# Refining a helical minibinder against carbon monoxide dehydrogenase subunit G

The binder covers a largely hydrophobic patch on carbon monoxide dehydrogenase subunit G. A strand and the loop leading into it present isoleucine, phenylalanine, tyrosine and alanine. A second loop adds glycine, isoleucine and valine, and a neighboring helix brings a positively charged arginine and a serine. The starting design is a 67-residue minibinder that meets this surface with two helices.

Target sequence: MKLTGKISVAAPRDRVFAAVRDAEFFASCVDGVSDMKEIDDRNYTAVLKTRVAYIRFSFDVEVQITRIEEPYLIEAQVTGTPAGIVGRLTSTALTELHEQDGETIIEYTIDSHLTGRLGSIGQPVLKSKAREMEKEFTKRLRAAFDLAPAEGGKA

Starting binder sequence: NLAALKDAITWYRLLRNAYEQLSAREEYLRRAGKEEDKEEIEKIKEAKRAFKKEMKSTMKEIRELLQ

Computed backbone of the complex, before any changes:
């Protein structure tokens, strides 16, 4: 399953890159993430509790950042293992940042594969869930720059 | 084998919990009686049928593993 999208953020690319590169901040933009641990600067684990098609999943998530080209690009490998059932989610996420008139355009490509019990979830359902997750991520990402403007309340 | 049985039982429990959530949501919407909720109620009914079918298949799996 392949997903692509664009997110516009009213902030300079260097600031947006720093935010997206910060694992703790990134996790704060994803609903249902807890117990995040840094193994090293490119390897992280977390727990993701989320609902797909009315089923409540708990995933043990591993993230490996495989490529960084600051301030333009981050590529990561993501593996999710559901608690208590046979299954695996593996994803490659490519994120590219472009600057346009002081704003940042984030273009992402996520290529995911699901096995075991997870494979019984239909692609339209998975795509709908992914779209909901993007919407929430975008909202939280933008809010972080709206609520904490670089101005620091200067105006 | 034991690993396969644990997997099937856990999957069945997850499906049952989803089915119960859908049933509770359906009842809530039916009690409210709003015309705007009729489409959601029909989608819930469809989802419940699909979950029930998968639960039956999973229970057959469990019974076969217990033989």
């Amino acid at each position: 399953m392949k997903l692509t999208g664009k997110i516009s953020v009213a902030a300079p690319r260097d600031r947006v890159f720093a935010a997206v590169r910060d694992a703790e901040f990134f996790a704060s933009c994803v609903d249902g993430v807890s117990d995040m641990k840094e193994i090293d600067d490119r390897n992280y684990t977390a727990v993701l509790k989320t609902r797909v098609a009315y089923i409540r999943f708990s995933f043990d998530v591993e993230v490996q950042i495989t490529r960084i080209e600051e301030p333009y690009l981050i590529e990561a490998q993501v593996t999710g293992t559901p608690a208590g059932i046979v299954g695996r989610l593996t994803s490659t996420a490519l994120t590219e940042l472009h600057e346009q008139d002081g704003e940042t355009i984030i273009e992402y490509t996520i290529d995911s594969h699901l096995t075991g019990r997870l494979g019984s979830i239909g692609q339209p359902v998975l795509k709908s869930k992914a779209r909901e997750m993007e919407k929430e991520f975008t909202k939280r990402l933008r809010a972080a720059f709206d609520l904490a403007p670089a101005e620091g309340g200067k105006a | 084998n034991l690993a396969a049985l644990k997997d099937a039982i856990t999957w069945y429990r997850l499906l049952r919990n989803a089915y119960e959530q859908l049933s509770a949501r359906e009842e809530y919407l039916r009690r409210a009686g709003k015309e705007e909720d009729k489409e959601e109620i029909e989608k819930i009914k469809e989802a419940k049928r699909a979950f029930k079918k998968e639960m039956k298949s999973t229970m057959k799996e469990i019974r076969e593993l217990l033989q």

All structures here are models, and the effects on binding are computed estimates that have not been tested by experiment.

On the binder's first helix, W11 lies against target I55, F57, I85 and R117. Binder D7 forms a salt bridge with target R117, touches V86 and hydrogen bonds to its backbone. Binder T10 meets target G84 and I85, and binder L14 also reaches I85. Farther along, binder A18 rests on target Y54 and I55, binder L22 touches Y54, and binder Q21 hydrogen bonds to target R51. From the second helix, F51 contacts target A53 and I55, while E61 makes another salt bridge with target R117.

Each step makes one or more replacements in the best design so far and is judged against that design.

## Step 1: L to P at position 2

Changing L to P at position 2 leaves the prediction essentially unchanged. The residue lies at the beginning of the first helix, and neither side chain keeps a contact with the target. Proline usually disrupts a helix because it lacks a backbone NH, but the first turn does not need that group for helical hydrogen bonds, which probably explains the tolerance. The starting design is retained.

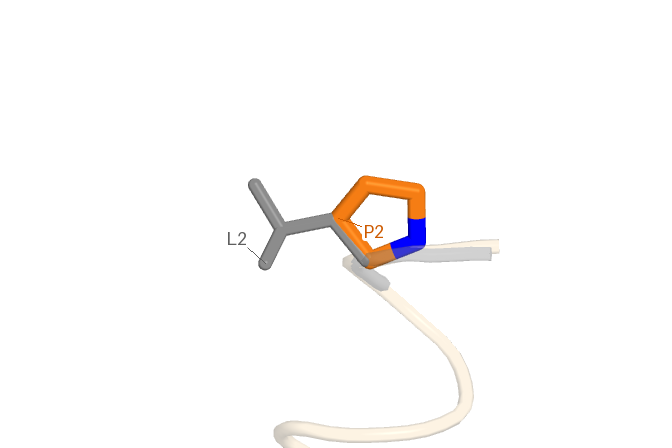
L to P at binder position 2, with the old side chain in gray and the new in orange; target residues, blue in close-ups, are too distant to appear here. Dashes in these pictures mark polar contacts in a single prediction; a bond that most other predictions lack is treated as absent in the text.

## Step 2: A to G at position 18 and K to R at position 48

Together, A to G at position 18 and K to R at position 48 give neither a predicted gain nor a loss. Alanine's methyl group rests on target Y54 and I55, whereas glycine only grazes Y54. Position 48, on the second helix, stays positive and has no lasting target contact in either form. The methyl contacts seem dispensable, although the paired replacements could mask each other's effects. Neither is kept.

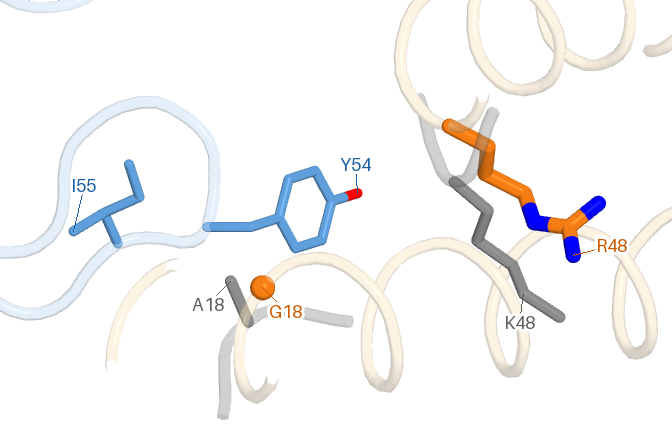
A to G at binder position 18 and K to R at position 48, with target Y54 and I55.

## Step 3: W to Q at position 11 and E to Y at position 61

The combination of W to Q at position 11 and E to Y at position 61 is strongly disfavored by the calculation. The variant cannot be placed reliably on the target, so its contacts are unknown. Glutamine lacks the broad ring system that spans target I55, F57, I85 and R117, and tyrosine lacks the charge that pairs with R117. Either could matter, and this step cannot divide the loss between them. Both are discarded.

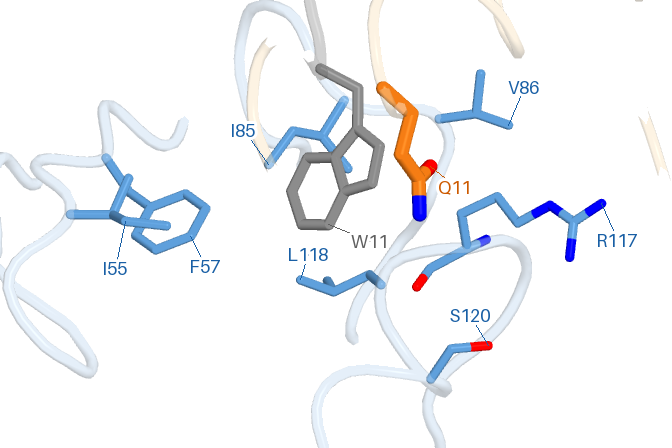
W to Q at binder position 11, among target residues including I55, F57, I85 and R117.

## Step 4: A to Q at position 8

The calculation is indifferent to A to Q at position 8. Alanine, on the first helix, scarcely reaches target R117, while the longer glutamine hydrogen bonds to it. Binder E54 also gains contact with target S120. However, binder T10 leaves target G84 and I85, and binder W11 leaves target I55. The new interactions plausibly just offset the lost packing, and alanine stays.

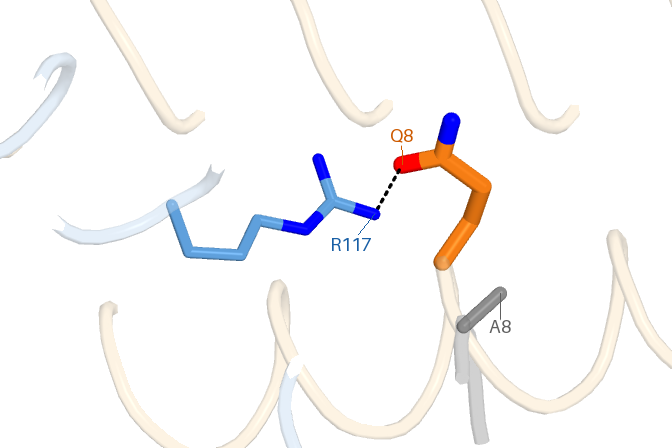
A to Q at binder position 8, beside target R117.

## Step 5: T to I at position 10

With T to I at position 10, predicted binding stays about level. Threonine touches both G84 and I85 in the target loop, whereas isoleucine touches only I85. Both side chains branch at the beta carbon, but isoleucine is larger and has no hydroxyl. Extra hydrophobic surface appears to offer little here, and the replacement is not carried forward.

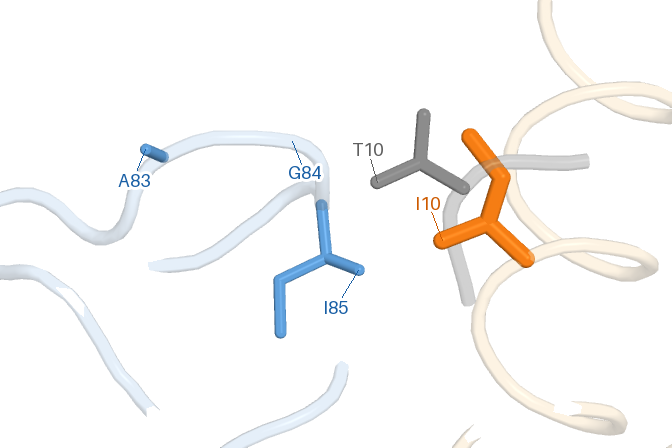
T to I at binder position 10, facing target A83, G84 and I85.

## Step 6: A to D at position 18

A predicted loss follows from A to D at position 18. Locally the contacts look attractive: aspartate still lies against target Y54 and I55 and adds hydrogen bonds to the backbone of both. Binder W11 also picks up target I121. Yet binder T10 loses target G84 and I85, and binder L14 loses I85.

One interpretation is that fitting a larger, charged group here shifts the helix away from the other loop. Stripping water from a carboxylate is also costly, and new hydrogen bonds need not repay that cost. Alanine is retained.

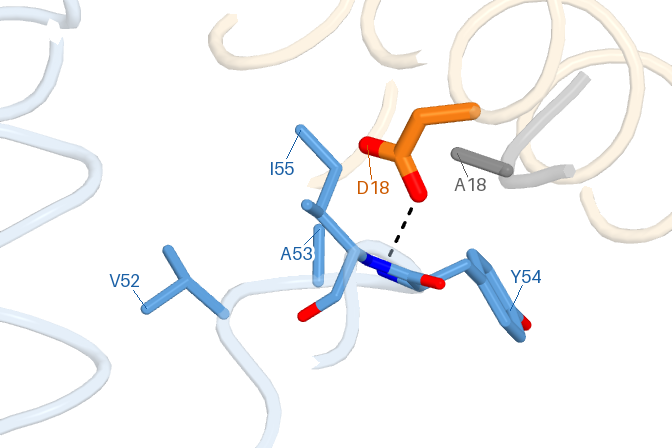
A to D at binder position 18, with target V52, A53, Y54 and I55.

## Step 7: W to V at position 11

The replacement W to V at position 11 is disfavored by the calculation. Valine contacts target R117 and I121 but gives up tryptophan's contacts with I55, F57 and I85. On the binder's first helix, T10 loses target G84 and I85, and A18 loses target Y54. On its second, A50 and E54 gain target P124 and S120, respectively.

The binder seems to settle toward a different part of the surface when this side chain is too small to span the patch. Hydrophobic character alone appears insufficient, and tryptophan stays.

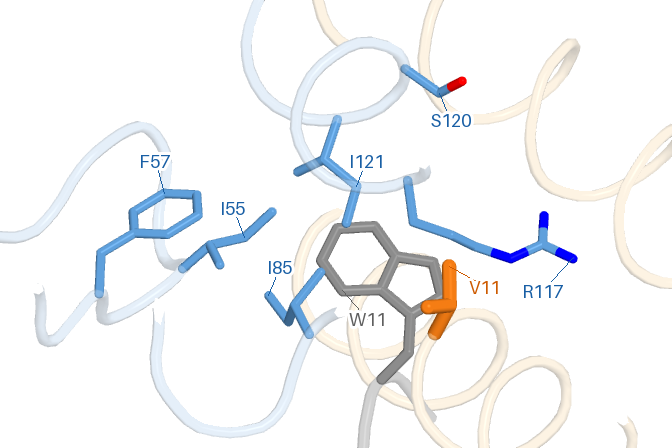
W to V at binder position 11, with target I55, F57, I85, R117, S120 and I121.

## Step 8: D to Y at position 7

Making the change D to Y at position 7 has no appreciable predicted effect. Aspartate's salt bridge to target R117 and its contacts with V86 disappear. Tyrosine instead lies on target G84 and I85, which binder T10 vacates. Meanwhile, binder E54 forms a salt bridge with target R117 and touches S120, and binder F51 reaches target I121. Another acidic residue taking over the arginine may explain why so different a side chain is tolerated. The best design so far keeps aspartate.

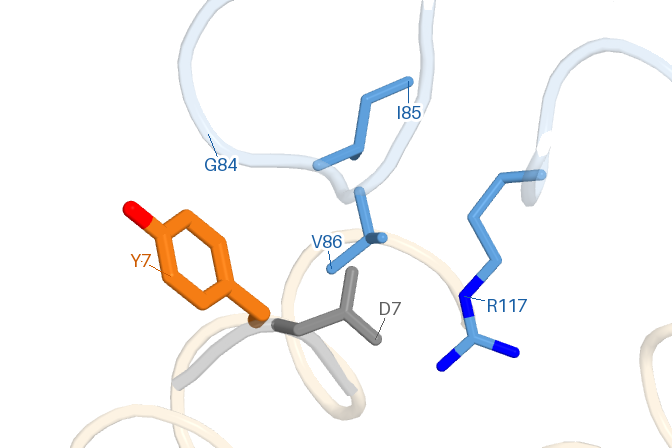
D to Y at binder position 7, near target G84, I85, V86 and R117.

## Step 9: W to R at position 11

A large predicted loss accompanies W to R at position 11. No dependable bound arrangement emerges, so the explanation must be inferred from the earlier structure. Arginine would put a flexible, charged chain where a flat ring system covers target I55, F57 and I85, and would bring its positive charge close to target R117. Poorer packing and repulsion could both contribute. The replacement is rejected.

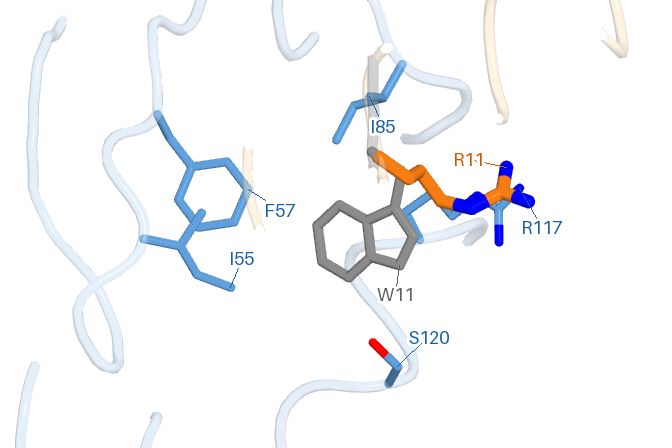
W to R at binder position 11, with the variant superimposed on the earlier design's pose beside target I55, F57, I85, R117 and S120.

## Step 10: A to S at position 8 and E to Q at position 61

Pairing A to S at position 8 with E to Q at position 61 produces a predicted tie. Serine hydrogen bonds to target R117, which alanine only brushes. At position 61, the salt bridge to that arginine becomes a hydrogen bond from neutral glutamine, and binder D7 gains packing against it too. The charge at position 61 therefore seems replaceable when other polar contacts surround R117. Neither replacement is adopted.

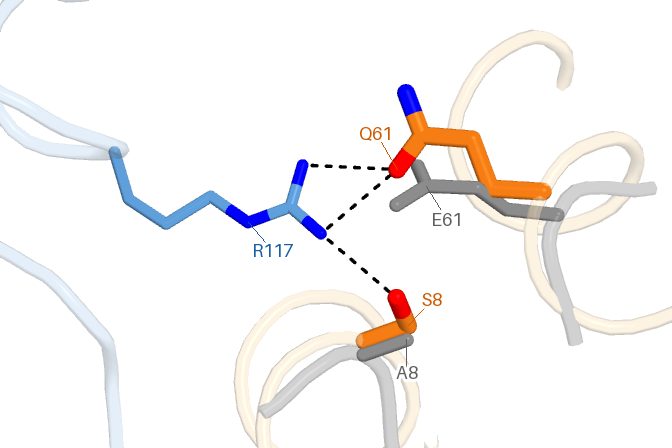
A to S at binder position 8 and E to Q at position 61, around target R117.

## Step 11: T to N at position 10

The replacement T to N at position 10 is favored by the calculation. Threonine rests against target G84 and I85; asparagine keeps the G84 contact and hydrogen bonds to that residue's backbone. Glycine has no side chain to shield its main chain, and asparagine's amide reaches farther than threonine's hydroxyl. Since isoleucine brings no benefit at this position, the hydrogen bond is the likely source of the gain. This variant becomes the best design so far.

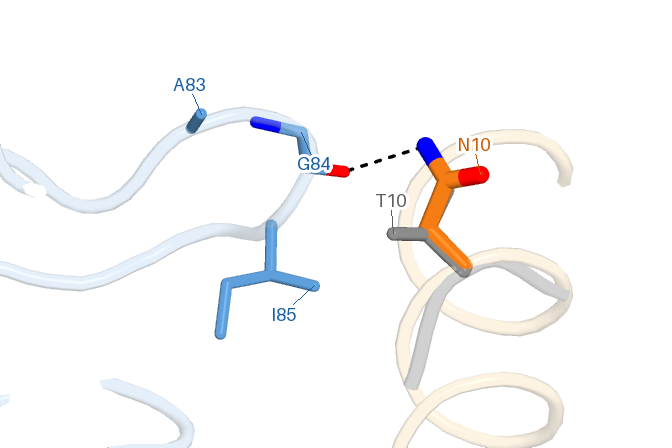
T to N at binder position 10, alongside target A83, G84 and I85.

## Step 12: L to P at position 2 and K to E at position 43

Combining L to P at position 2 with K to E at position 43 yields a predicted gain. Position 2 still has no persistent target contact. Neither does lysine at position 43 on the second helix, and its successor glutamate only skims target S128. Relative to the preceding model, binder F51 gains target A53, while binder W11 and L14 lose target F57 and I55, respectively.

These contacts do not explain the improvement. Proline alone is neutral in step 1, which hints at the charge reversal, but that comparison uses a different background and glutamate is not tested alone. Both replacements are carried forward with N10.

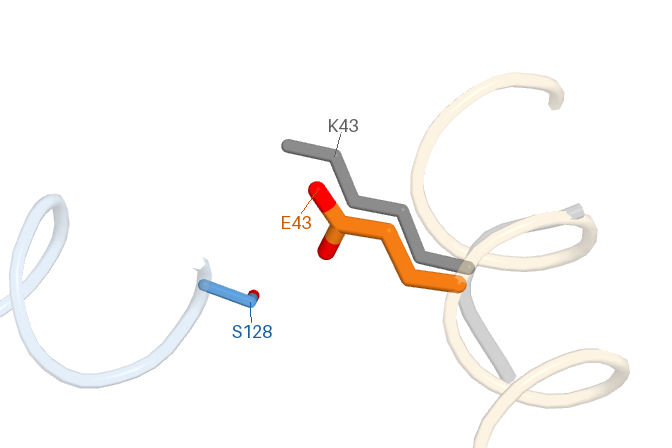
K to E at binder position 43, with the old binder superimposed on the new pose near target S128.

## Step 13: L to F at position 14

The calculation strongly disfavors L to F at position 14. Leucine sits about one helical turn from binder W11 and touches target I85; with phenylalanine, the modeling finds no trustworthy placement for the binder. Both residues are hydrophobic, so shape is the probable difficulty. A rigid ring may not fit the space that a branched leucine occupies beside the tryptophan. Leucine remains.

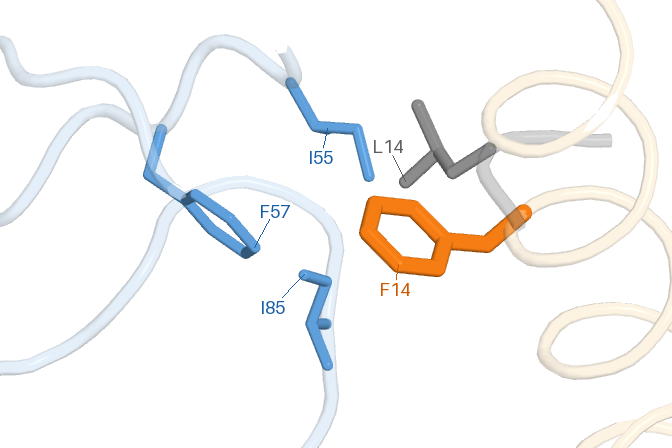
L to F at binder position 14, with target I55, F57 and I85.

## Step 14: A to L at position 18

Changing A to L at position 18 brings a large predicted loss. Alanine fits against target Y54 and I55, but the leucine variant's position is too uncertain to assign contacts. Glycine is tolerated in a paired replacement, while aspartate and leucine are both disfavored. The series suggests that the helix passes too close to the target here to accept much bulk. Alanine is again retained.

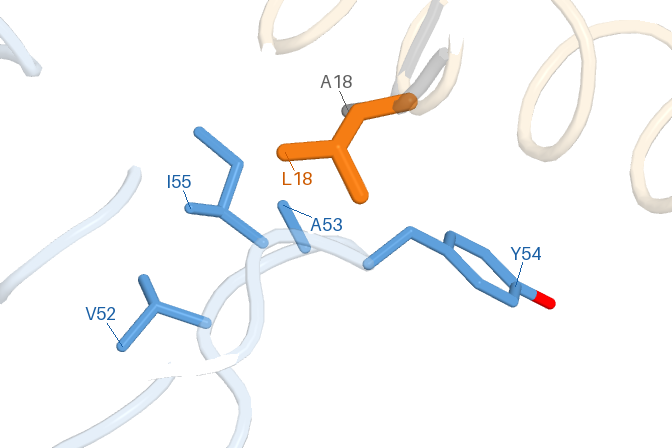
A to L at binder position 18, with the variant overlaid on the earlier design's pose next to target V52, A53, Y54 and I55.

## Step 15: F to H at position 51

Changing F to H at position 51 gives a large predicted gain. In the best design so far, phenylalanine contacts target A53, I55 and I121. Histidine keeps the I55 contact and hydrogen bonds to the backbone of A53. Binder N10 gains packing against target G84 and binder W11 recovers target F57, although binder E54 loses its hydrogen bond and packing with target S120.

Histidine probably suits this site because its smaller ring offers both a flat face for the isoleucine and a polar nitrogen for the loop backbone. It may also let the first helix seat better. H51 is carried forward.

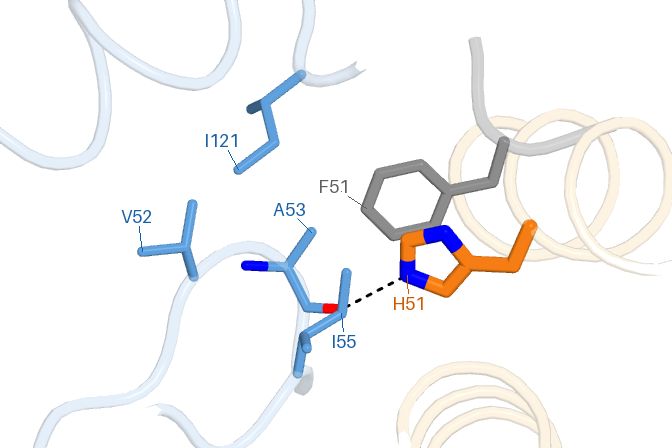
F to H at binder position 51, with target V52, A53, I55 and I121.

## Step 16: E to F at position 61

For E to F at position 61, the result is a predicted loss. Glutamate forms a salt bridge with target R117, whereas phenylalanine makes only glancing contact with it. Taken with the tolerated glutamine in step 10, this suggests that the position benefits from a polar partner for the arginine. Glutamate is kept.

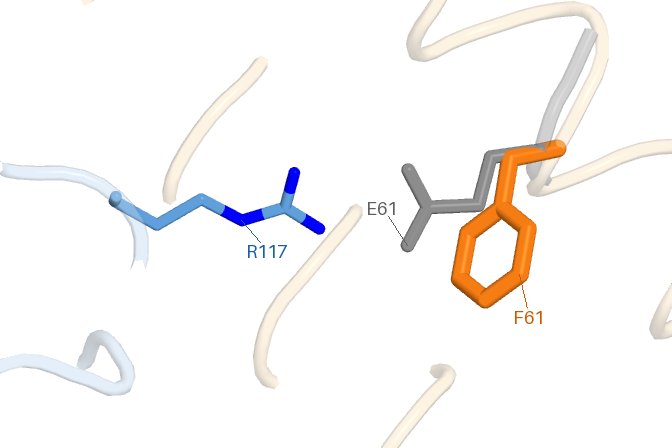
E to F at binder position 61, opposite target R117.

## Step 17: Y to F at position 12

The prediction hardly moves with Y to F at position 12. Although it neighbors binder W11 on the first helix, neither ring holds a contact with the target. Removing the hydroxyl therefore appears to matter little to the interface, and tyrosine stays.

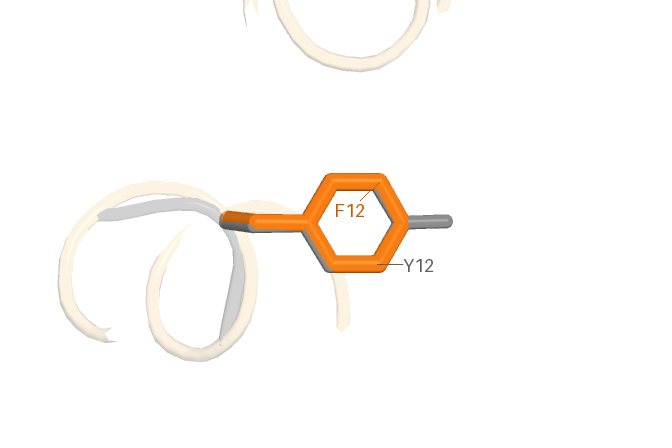
Y to F at binder position 12, with no target residue near enough to show.

## The resulting design and what the target favors

The best design overall comes from step 15 and carries L to P at position 2, T to N at position 10, K to E at position 43 and F to H at position 51. The calculation strongly favors it over the start, and its interface is modeled with confidence.

Final binder sequence: NPAALKDAINWYRLLRNAYEQLSAREEYLRRAGKEEDKEEIEEIKEAKRAHKKEMKSTMKEIRELLQ

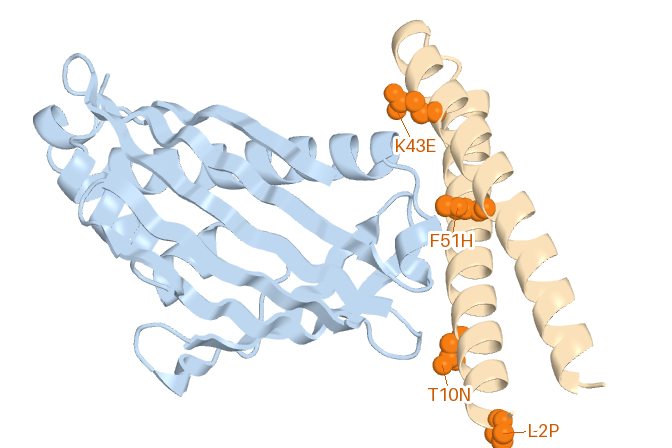
The whole final complex, with the target in pale blue, the binder in pale orange and side chains that differ from the start as orange spheres.

The predictions favor a closely fitted hydrophobic center. Binder W11 supplies a broad aromatic surface across target I55, F57, I85 and R117, with L14 beside it on target I85. Binder position 18 calls for a small residue such as alanine against target Y54 and I55, while binder Q21 and L22 also cover Y54.

Around that center, they favor polar side chains that reach the target's loop backbones: binder N10 for target G84, and binder H51 for target A53. Binder D7 bonds to the backbone of target V86 and joins binder E61 in pairing with target R117. Either acid appears replaceable when other polar contacts compensate. Binder P2 and E43 are favored together, without a clear structural reason.

The replacements to avoid, according to the predictions, are a small or positive residue at position 11, phenylalanine at 14, bulk or negative charge at 18, and a nonpolar ring at 61. Added hydrogen bonds are not always a predicted gain, and those that are favored leave the central packing in place.